# A minibinder for a MoxR family ATPase

A single tryptophan stood out in the binding site of this MoxR family ATPase from Cyanophyceae. It sat on a helical surface rich in arginine and lysine, beside the target's N-terminal strand. The structures and binding effects described here were all computed, not measured.

Target sequence: MTCKIKPLRSVDEKLLDYLLELVEQTRKHPDVLVGASPRAAVLWLQSSRARAWLKGRDYLIPDDLKSVAPNLLRHRLIIKPEAQLDGVKIDSIIANILKQITVPR

Starting binder: HNYMMLANVILEDGEYYLVVYEEEDGDPEITIKKVKEKDILKEYEKLVKEAKEKGADEDAIEDLKDVLQKIINQ

The 74-residue binder presented three strands and a helix to the site. Each variant was made from, and compared with, the best design so far.

## Met4Asp

Met4, in the binder's first strand, had no steady contact with the target. Its replacement by aspartate was predicted to be beneficial and was carried forward. Asp4 formed a salt bridge with target Arg39, which also gained a backbone hydrogen bond with binder Met5 but lost its bridge to binder Asp57. Position 4 probably offered a better place from which to pair that positive charge.

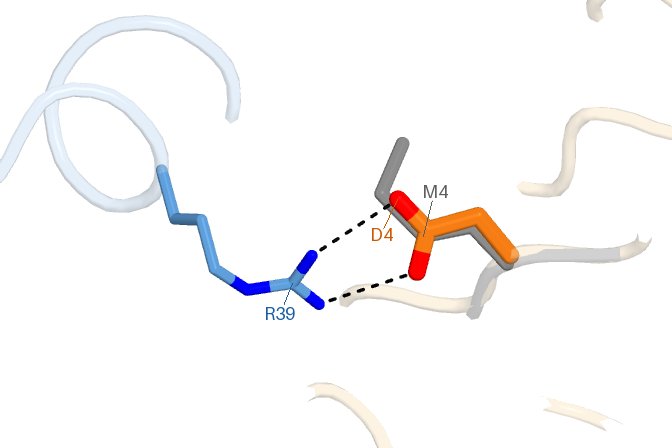
Met4Asp beside target Arg39, with the old side chain gray, the new one orange and target residues blue. These views use one predicted model apiece and draw its polar contacts as dashes; a bond that most other predictions lack is treated as absent in the text.

## Val9Thr and Pro28Asp

Val9 grazed target Asn71, while Pro28, in the third strand, lay against target Pro7 and made a backbone hydrogen bond with target Lys6. The pair was predicted to be neutral and was not kept. Thr9 gained a backbone hydrogen bond with Asn71, and Asp28 retained only the Pro7 contact, so gain and loss may have cancelled.

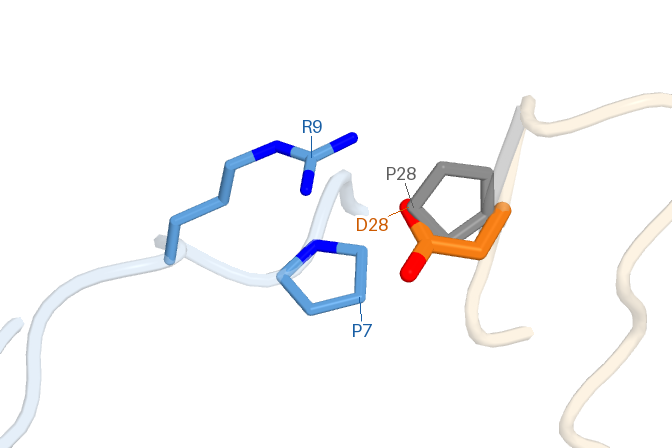
Pro28Asp near target Pro7 and Arg9.

## Ile10Trp, Glu12Tyr and Ile32Glu

Ile10 rested on target Arg51 and Val68, and Glu12 formed salt bridges with target Arg51 and Lys55. Ile32 touched target Ala50 and Trp53 and paired its backbone with target Cys3. These substitutions were expected to reduce affinity greatly, and the variant could not be placed reliably on the target. Added bulk, lost charge pairing or a carboxylate on a nonpolar patch could each have been responsible.

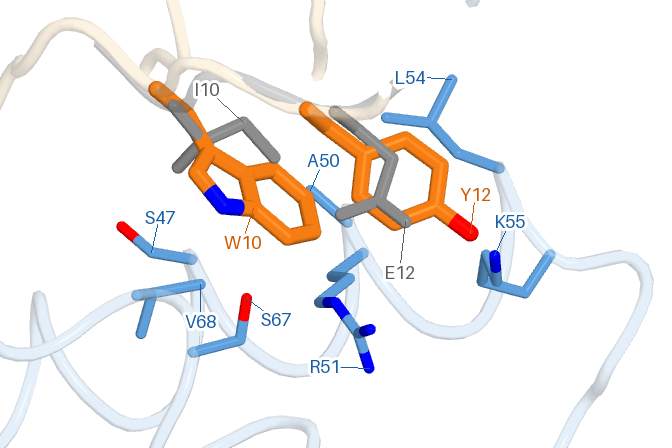
Ile10Trp and Glu12Tyr, overlaid on the earlier design's pose, near target Arg51, Lys55 and Val68.

## Ile30Tyr and Lys70Leu

Ile30 paired its backbone with target Ile5 and nestled among target Ile5, Pro7, Gln46 and Arg49. Lys70, in the second helix, lay on target His75 and hydrogen-bonded to its backbone. The variant was predicted to be strongly deleterious. Tyr30 lost Gln46 and Arg49, Leu70 could not supply the hydrogen bond, and binder Asp27 and Pro28 released target Lys6. The aromatic ring may have fitted poorly between the target's strand and helix.

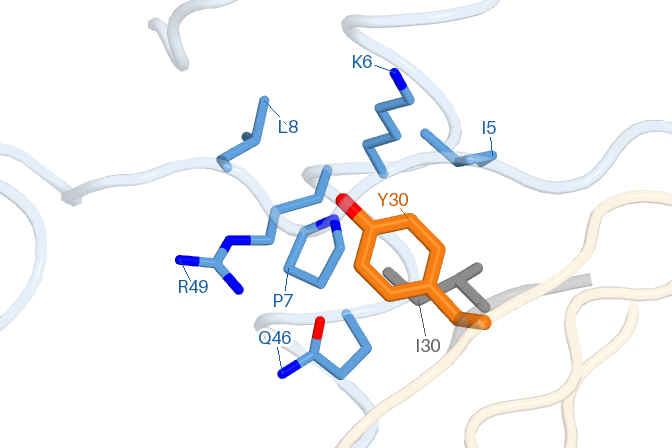
Ile30Tyr among target Ile5, Pro7, Gln46 and Arg49.

## Ile10Met, Ile30Tyr and Ile32Val

These three isoleucines covered the target's Arg51 and Val68, the cleft beside its Ile5, and its Ala50 and Trp53, respectively. Changing them together was predicted to be highly damaging. Met10 reached additional target residues, Ala50 and Leu54, but Tyr30 lost Pro7 and the shorter Val32 lost Trp53. Target Lys6 was again released, which suggested that tyrosine disturbed the neighboring strand, although it was never tested alone.

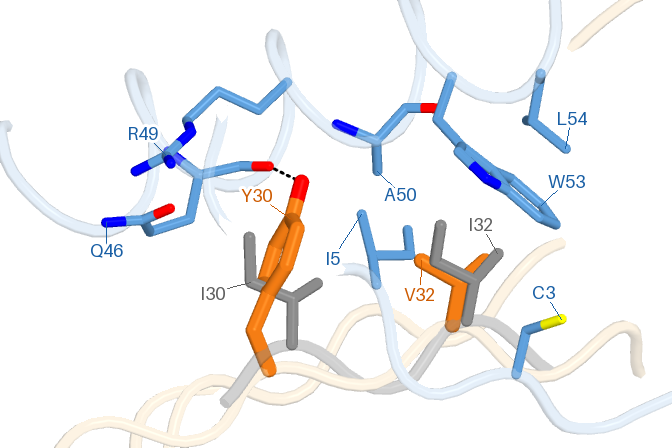
Ile30Tyr and Ile32Val near target Ile5, Gln46, Arg49, Ala50 and Trp53.

## Leu6Met and Pro28Gly

Leu6 lay across target Arg39, Val42 and Leu43, and Pro28 contacted target Lys6 and Pro7. This variant was expected to enhance affinity and became the best design so far. Met6 kept the same partners, while Gly28 kept the backbone hydrogen bond with Lys6 but left Pro7. Binder Thr31 gained a hydrogen bond with target Lys4, and binder Asp63 a salt bridge with target Arg39. Greater flexibility at either position may have let the interface settle.

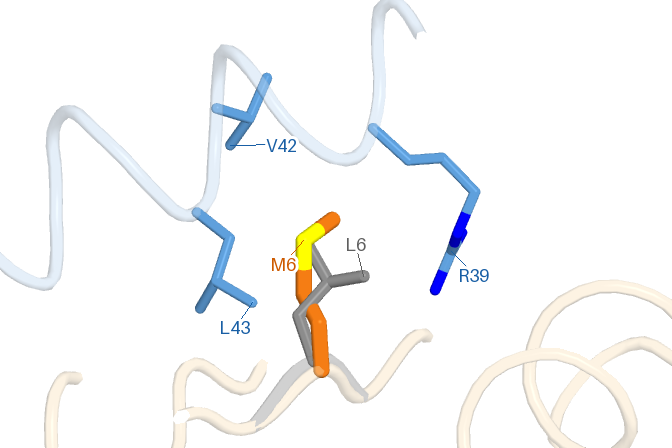
Leu6Met against target Arg39, Val42 and Leu43.

## Gly28Val, Glu29Asp and Ala60Asp

Gly28 hydrogen-bonded to target Lys6, Glu29 formed a salt bridge with target Lys4, and Ala60 brushed target Arg39. A large reduction in affinity was expected for the combination. Asp29 preserved its bridge, but Val28 lost the hydrogen bond. Asp60 paired with Arg39 while binder Asp4 and Met5 lost it, so the new acid may merely have displaced existing partners.

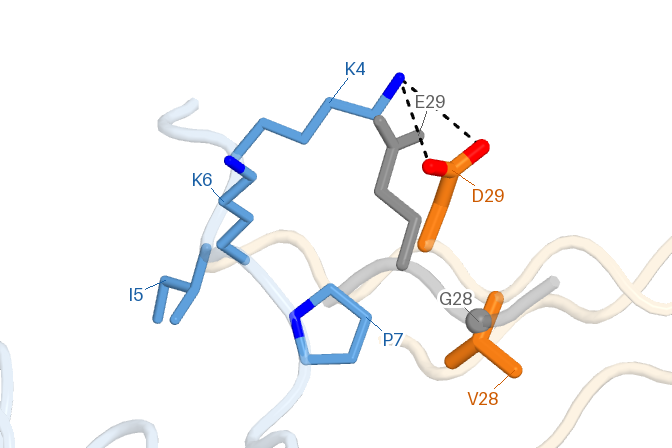
Glu29Asp and Gly28Val beside target Lys4, Lys6 and Pro7.

## Asp57Glu and Asp63Glu

Asp57, in a loop, had no steady partner at this stage, whereas Asp63, in the second helix, bridged target Arg39 and Arg76. Lengthening both was predicted to be tolerated, without advantage, and neither substitution was kept. Glu57 remained unengaged and Glu63 held both bridges, probably leaving the charge pairing much as before.

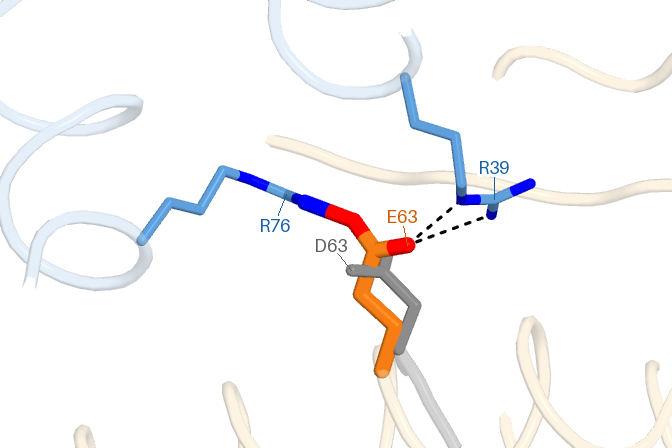
Asp63Glu with target Arg39 and Arg76.

## Asp63Glu

Asp63, the partner of target Arg39 and Arg76, was next changed alone. The effect was predicted to be neutral, and aspartate stayed. As in the double variant, Glu63 added packing against Arg76, and binder Ala7 gained a backbone hydrogen bond with that arginine. The long, flexible arginines apparently accommodated either acid.

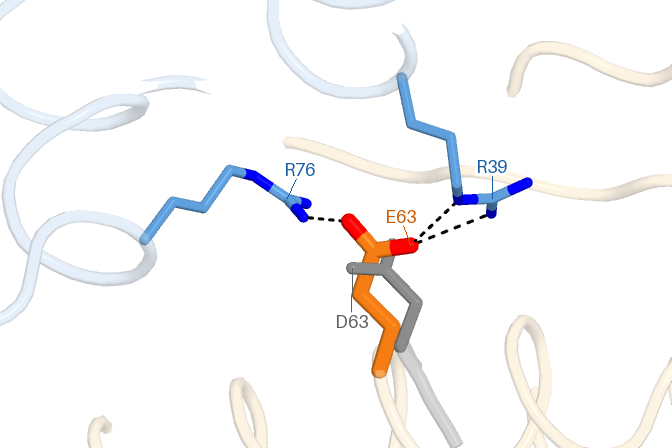
Asp63Glu alone, with target Arg39 and Arg76.

## Gly28Val

Gly28 contacted the target through its backbone hydrogen bond with Lys6. Valine alone at this position was predicted to be severely deleterious, enough to account for the earlier triple variant containing it. Val28 had no steady contact, and further along the strand binder Ile30, Thr31 and Lys34 lost links to target Arg49, Lys4 and Met1, respectively. Since aspartate had been tolerated without the Lys6 bond, valine's branching may have mattered more, by altering the strand's course.

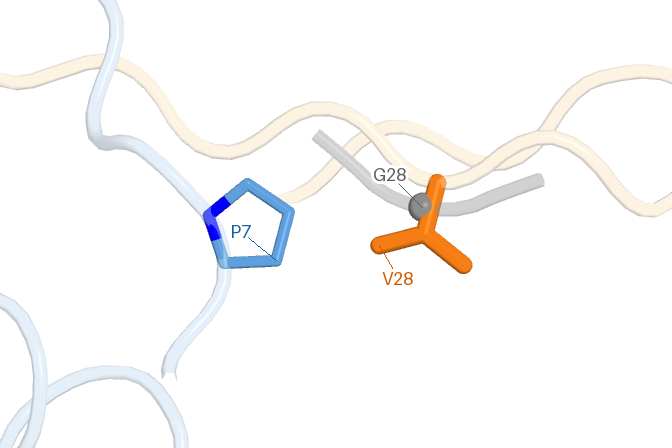
Gly28Val near target Pro7.

## Ile30Val and Lys34Arg

Ile30 filled the cleft beside target Ile5, and Lys34 paired its backbone with target Met1. These conservative substitutions were expected to reduce affinity. Val30 no longer reached target Pro7 or Arg49, and Arg34 only skimmed Met1. An underfilled cleft and a frayed end to the strand pairing were both plausible causes.

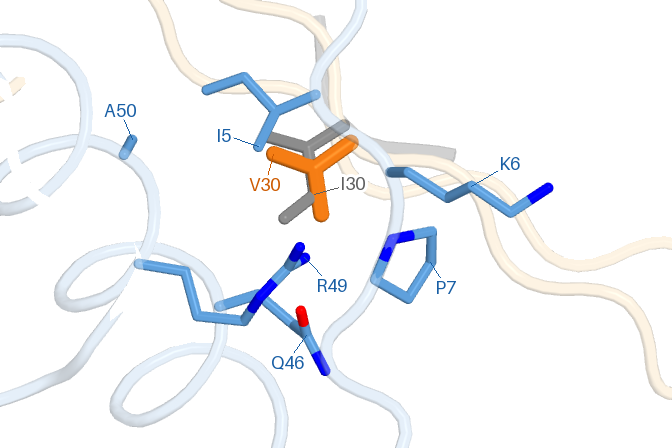
Ile30Val among target Ile5, Pro7, Gln46 and Arg49.

## Glu12Asp, Tyr17Lys and Gln74Tyr

Glu12 bridged target Arg51 and Lys55, Tyr17 covered target Leu54, and the terminal Gln74 lightly touched target Arg74 and His75. The variant was predicted to be very damaging and yielded no trustworthy binding mode. Any explanation was therefore tentative: aspartate might have fallen short of its partners, or lysine might have been repelled by the basic surface.

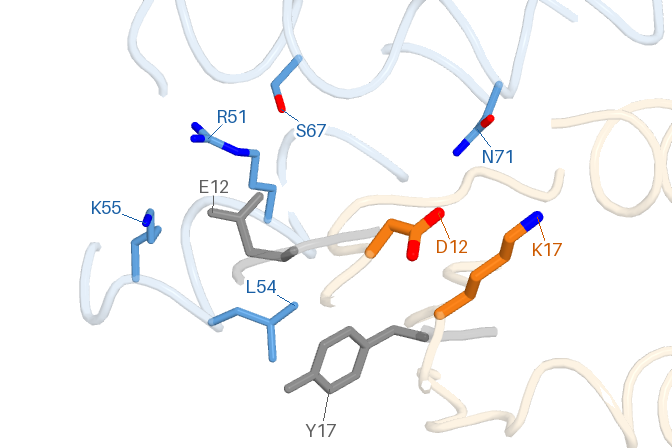
Glu12Asp and Tyr17Lys, overlaid on the earlier design's pose, near target Arg51, Leu54 and Lys55.

## Asp4Phe, Ile10Leu and Ile30Thr

Asp4 paired with target Arg39, Ile10 lay on target Arg51 and Val68, and Ile30 occupied the cleft beside target Ile5. Together the substitutions were expected to reduce affinity sharply. Phe4 touched Arg39 without offsetting its charge, and Leu10 added a contact with target Ala50. Thr30 kept its backbone pairing but exchanged all its packing for a hydrogen bond with target Gln46, probably a poor trade.

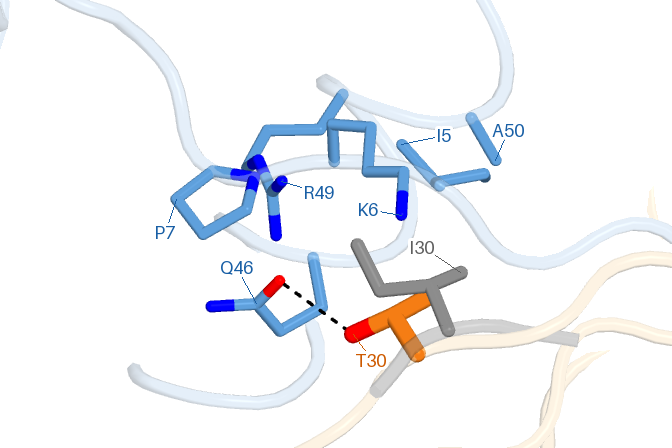
Ile30Thr among target Ile5, Pro7, Gln46 and Arg49.

## Asn8Glu and Gly28Glu

Asn8 sat against target Leu43 and Leu72 and hydrogen-bonded to target Ser47, while Gly28 bonded to target Lys6. The two glutamates were predicted to be deleterious. Glu8 gained a salt bridge with target Arg76 but lost Ser47, and Glu28 traded Lys6 for contact with target Pro7. Placing a charge between leucines may have cost more than the bridge returned.

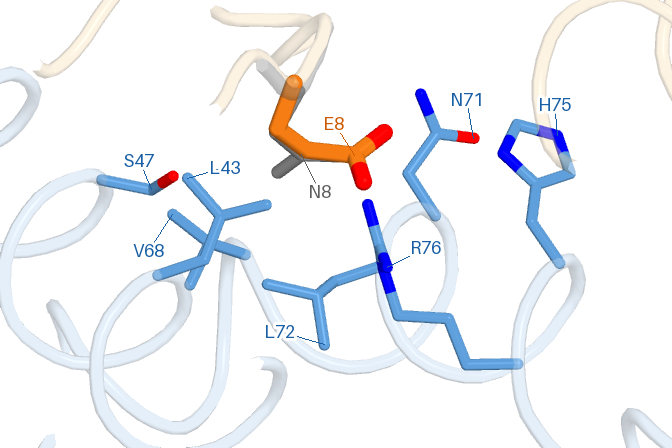
Asn8Glu among target Leu43, Ser47, Leu72 and Arg76.

## Asp4Ala

Asp4 formed a salt bridge with target Arg39. Trimming it to alanine was expected to reduce affinity. Ala4 made no steady contact, binder Met5 lost its bond with Arg39, and binder Glu29 and Thr31 lost their polar links to target Lys4. Together with Met4Asp, this pointed to the carboxylate as the useful feature at position 4.

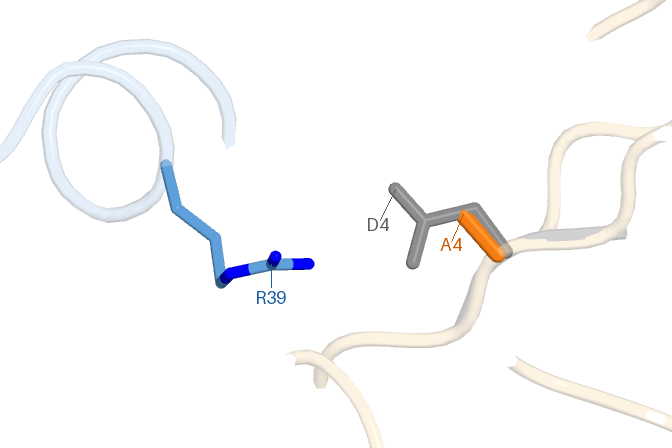
Asp4Ala beside target Arg39.

## Lys52Glu, Ala60Gly and Lys70Arg

Lys52, in the first helix, had no steady target contact, Ala60 grazed target Arg39, and Lys70 hydrogen-bonded to the backbone of target His75. The set was predicted to be advantageous and was retained. Arg70 still lay on His75 but now bonded to the backbones of target Arg74 and Leu77. Binder Val67 gained contact with target Arg76, and Asp57 replaced Asp63 as a salt-bridge partner of Arg39. Glu52 and Gly60 added no contacts. Arginine's broad hydrogen-bonding group may have helped, as may a more negative binder, but neither was isolated.

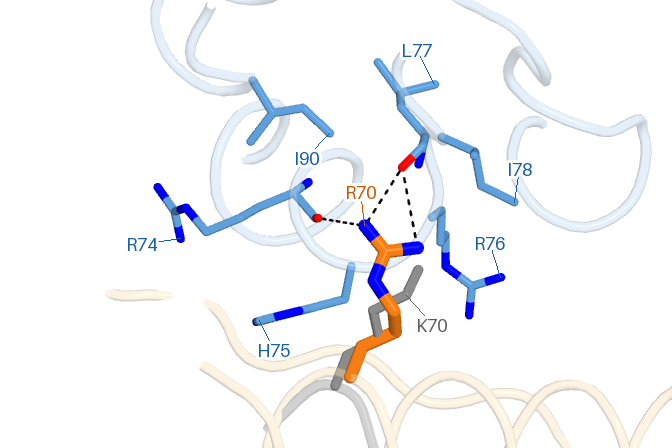
Lys70Arg near target Arg74, His75, Arg76 and Leu77.

## What the target favored

This variant was the best overall, carrying Met4Asp, Leu6Met, Pro28Gly, Lys52Glu, Ala60Gly and Lys70Arg. It was expected to bind far better than the starting design, with a confidently modelled interface.

Final binder: HNYDMMANVILEDGEYYLVVYEEEDGDGEITIKKVKEKDILKEYEKLVKEAEEKGADEDGIEDLKDVLQRIINQ

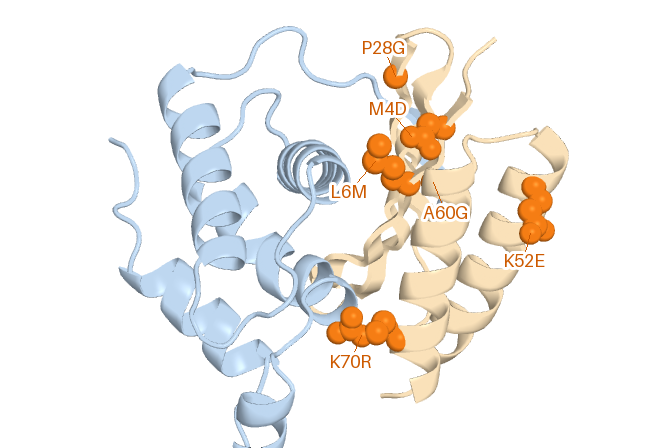
The final complex, with the target pale blue, the binder pale orange and side chains differing from the start as orange spheres.

The predictions favored a binder strand paired with the target's N-terminus through positions 30, 32 and 34. Isoleucines at 30 and 32 covered the cleft by target Ile5 and the patch at Trp53, while binder Met6, Ile10 and Tyr17 supplied further packing and neutral Asn8 met target Ser47. Acids suited the basic rim: Asp4 for target Arg39, Glu12 for Arg51 and Lys55, and either acid at 63 for Arg76. At 70, the favored design offered arginine to the target's backbone.

The clearest things to avoid were valine in place of Gly28 and loss of the acid at position 4. Every variant that replaced binder Ile10, Glu12, Ile30 or Ile32 was also disfavored, though always with other substitutions present.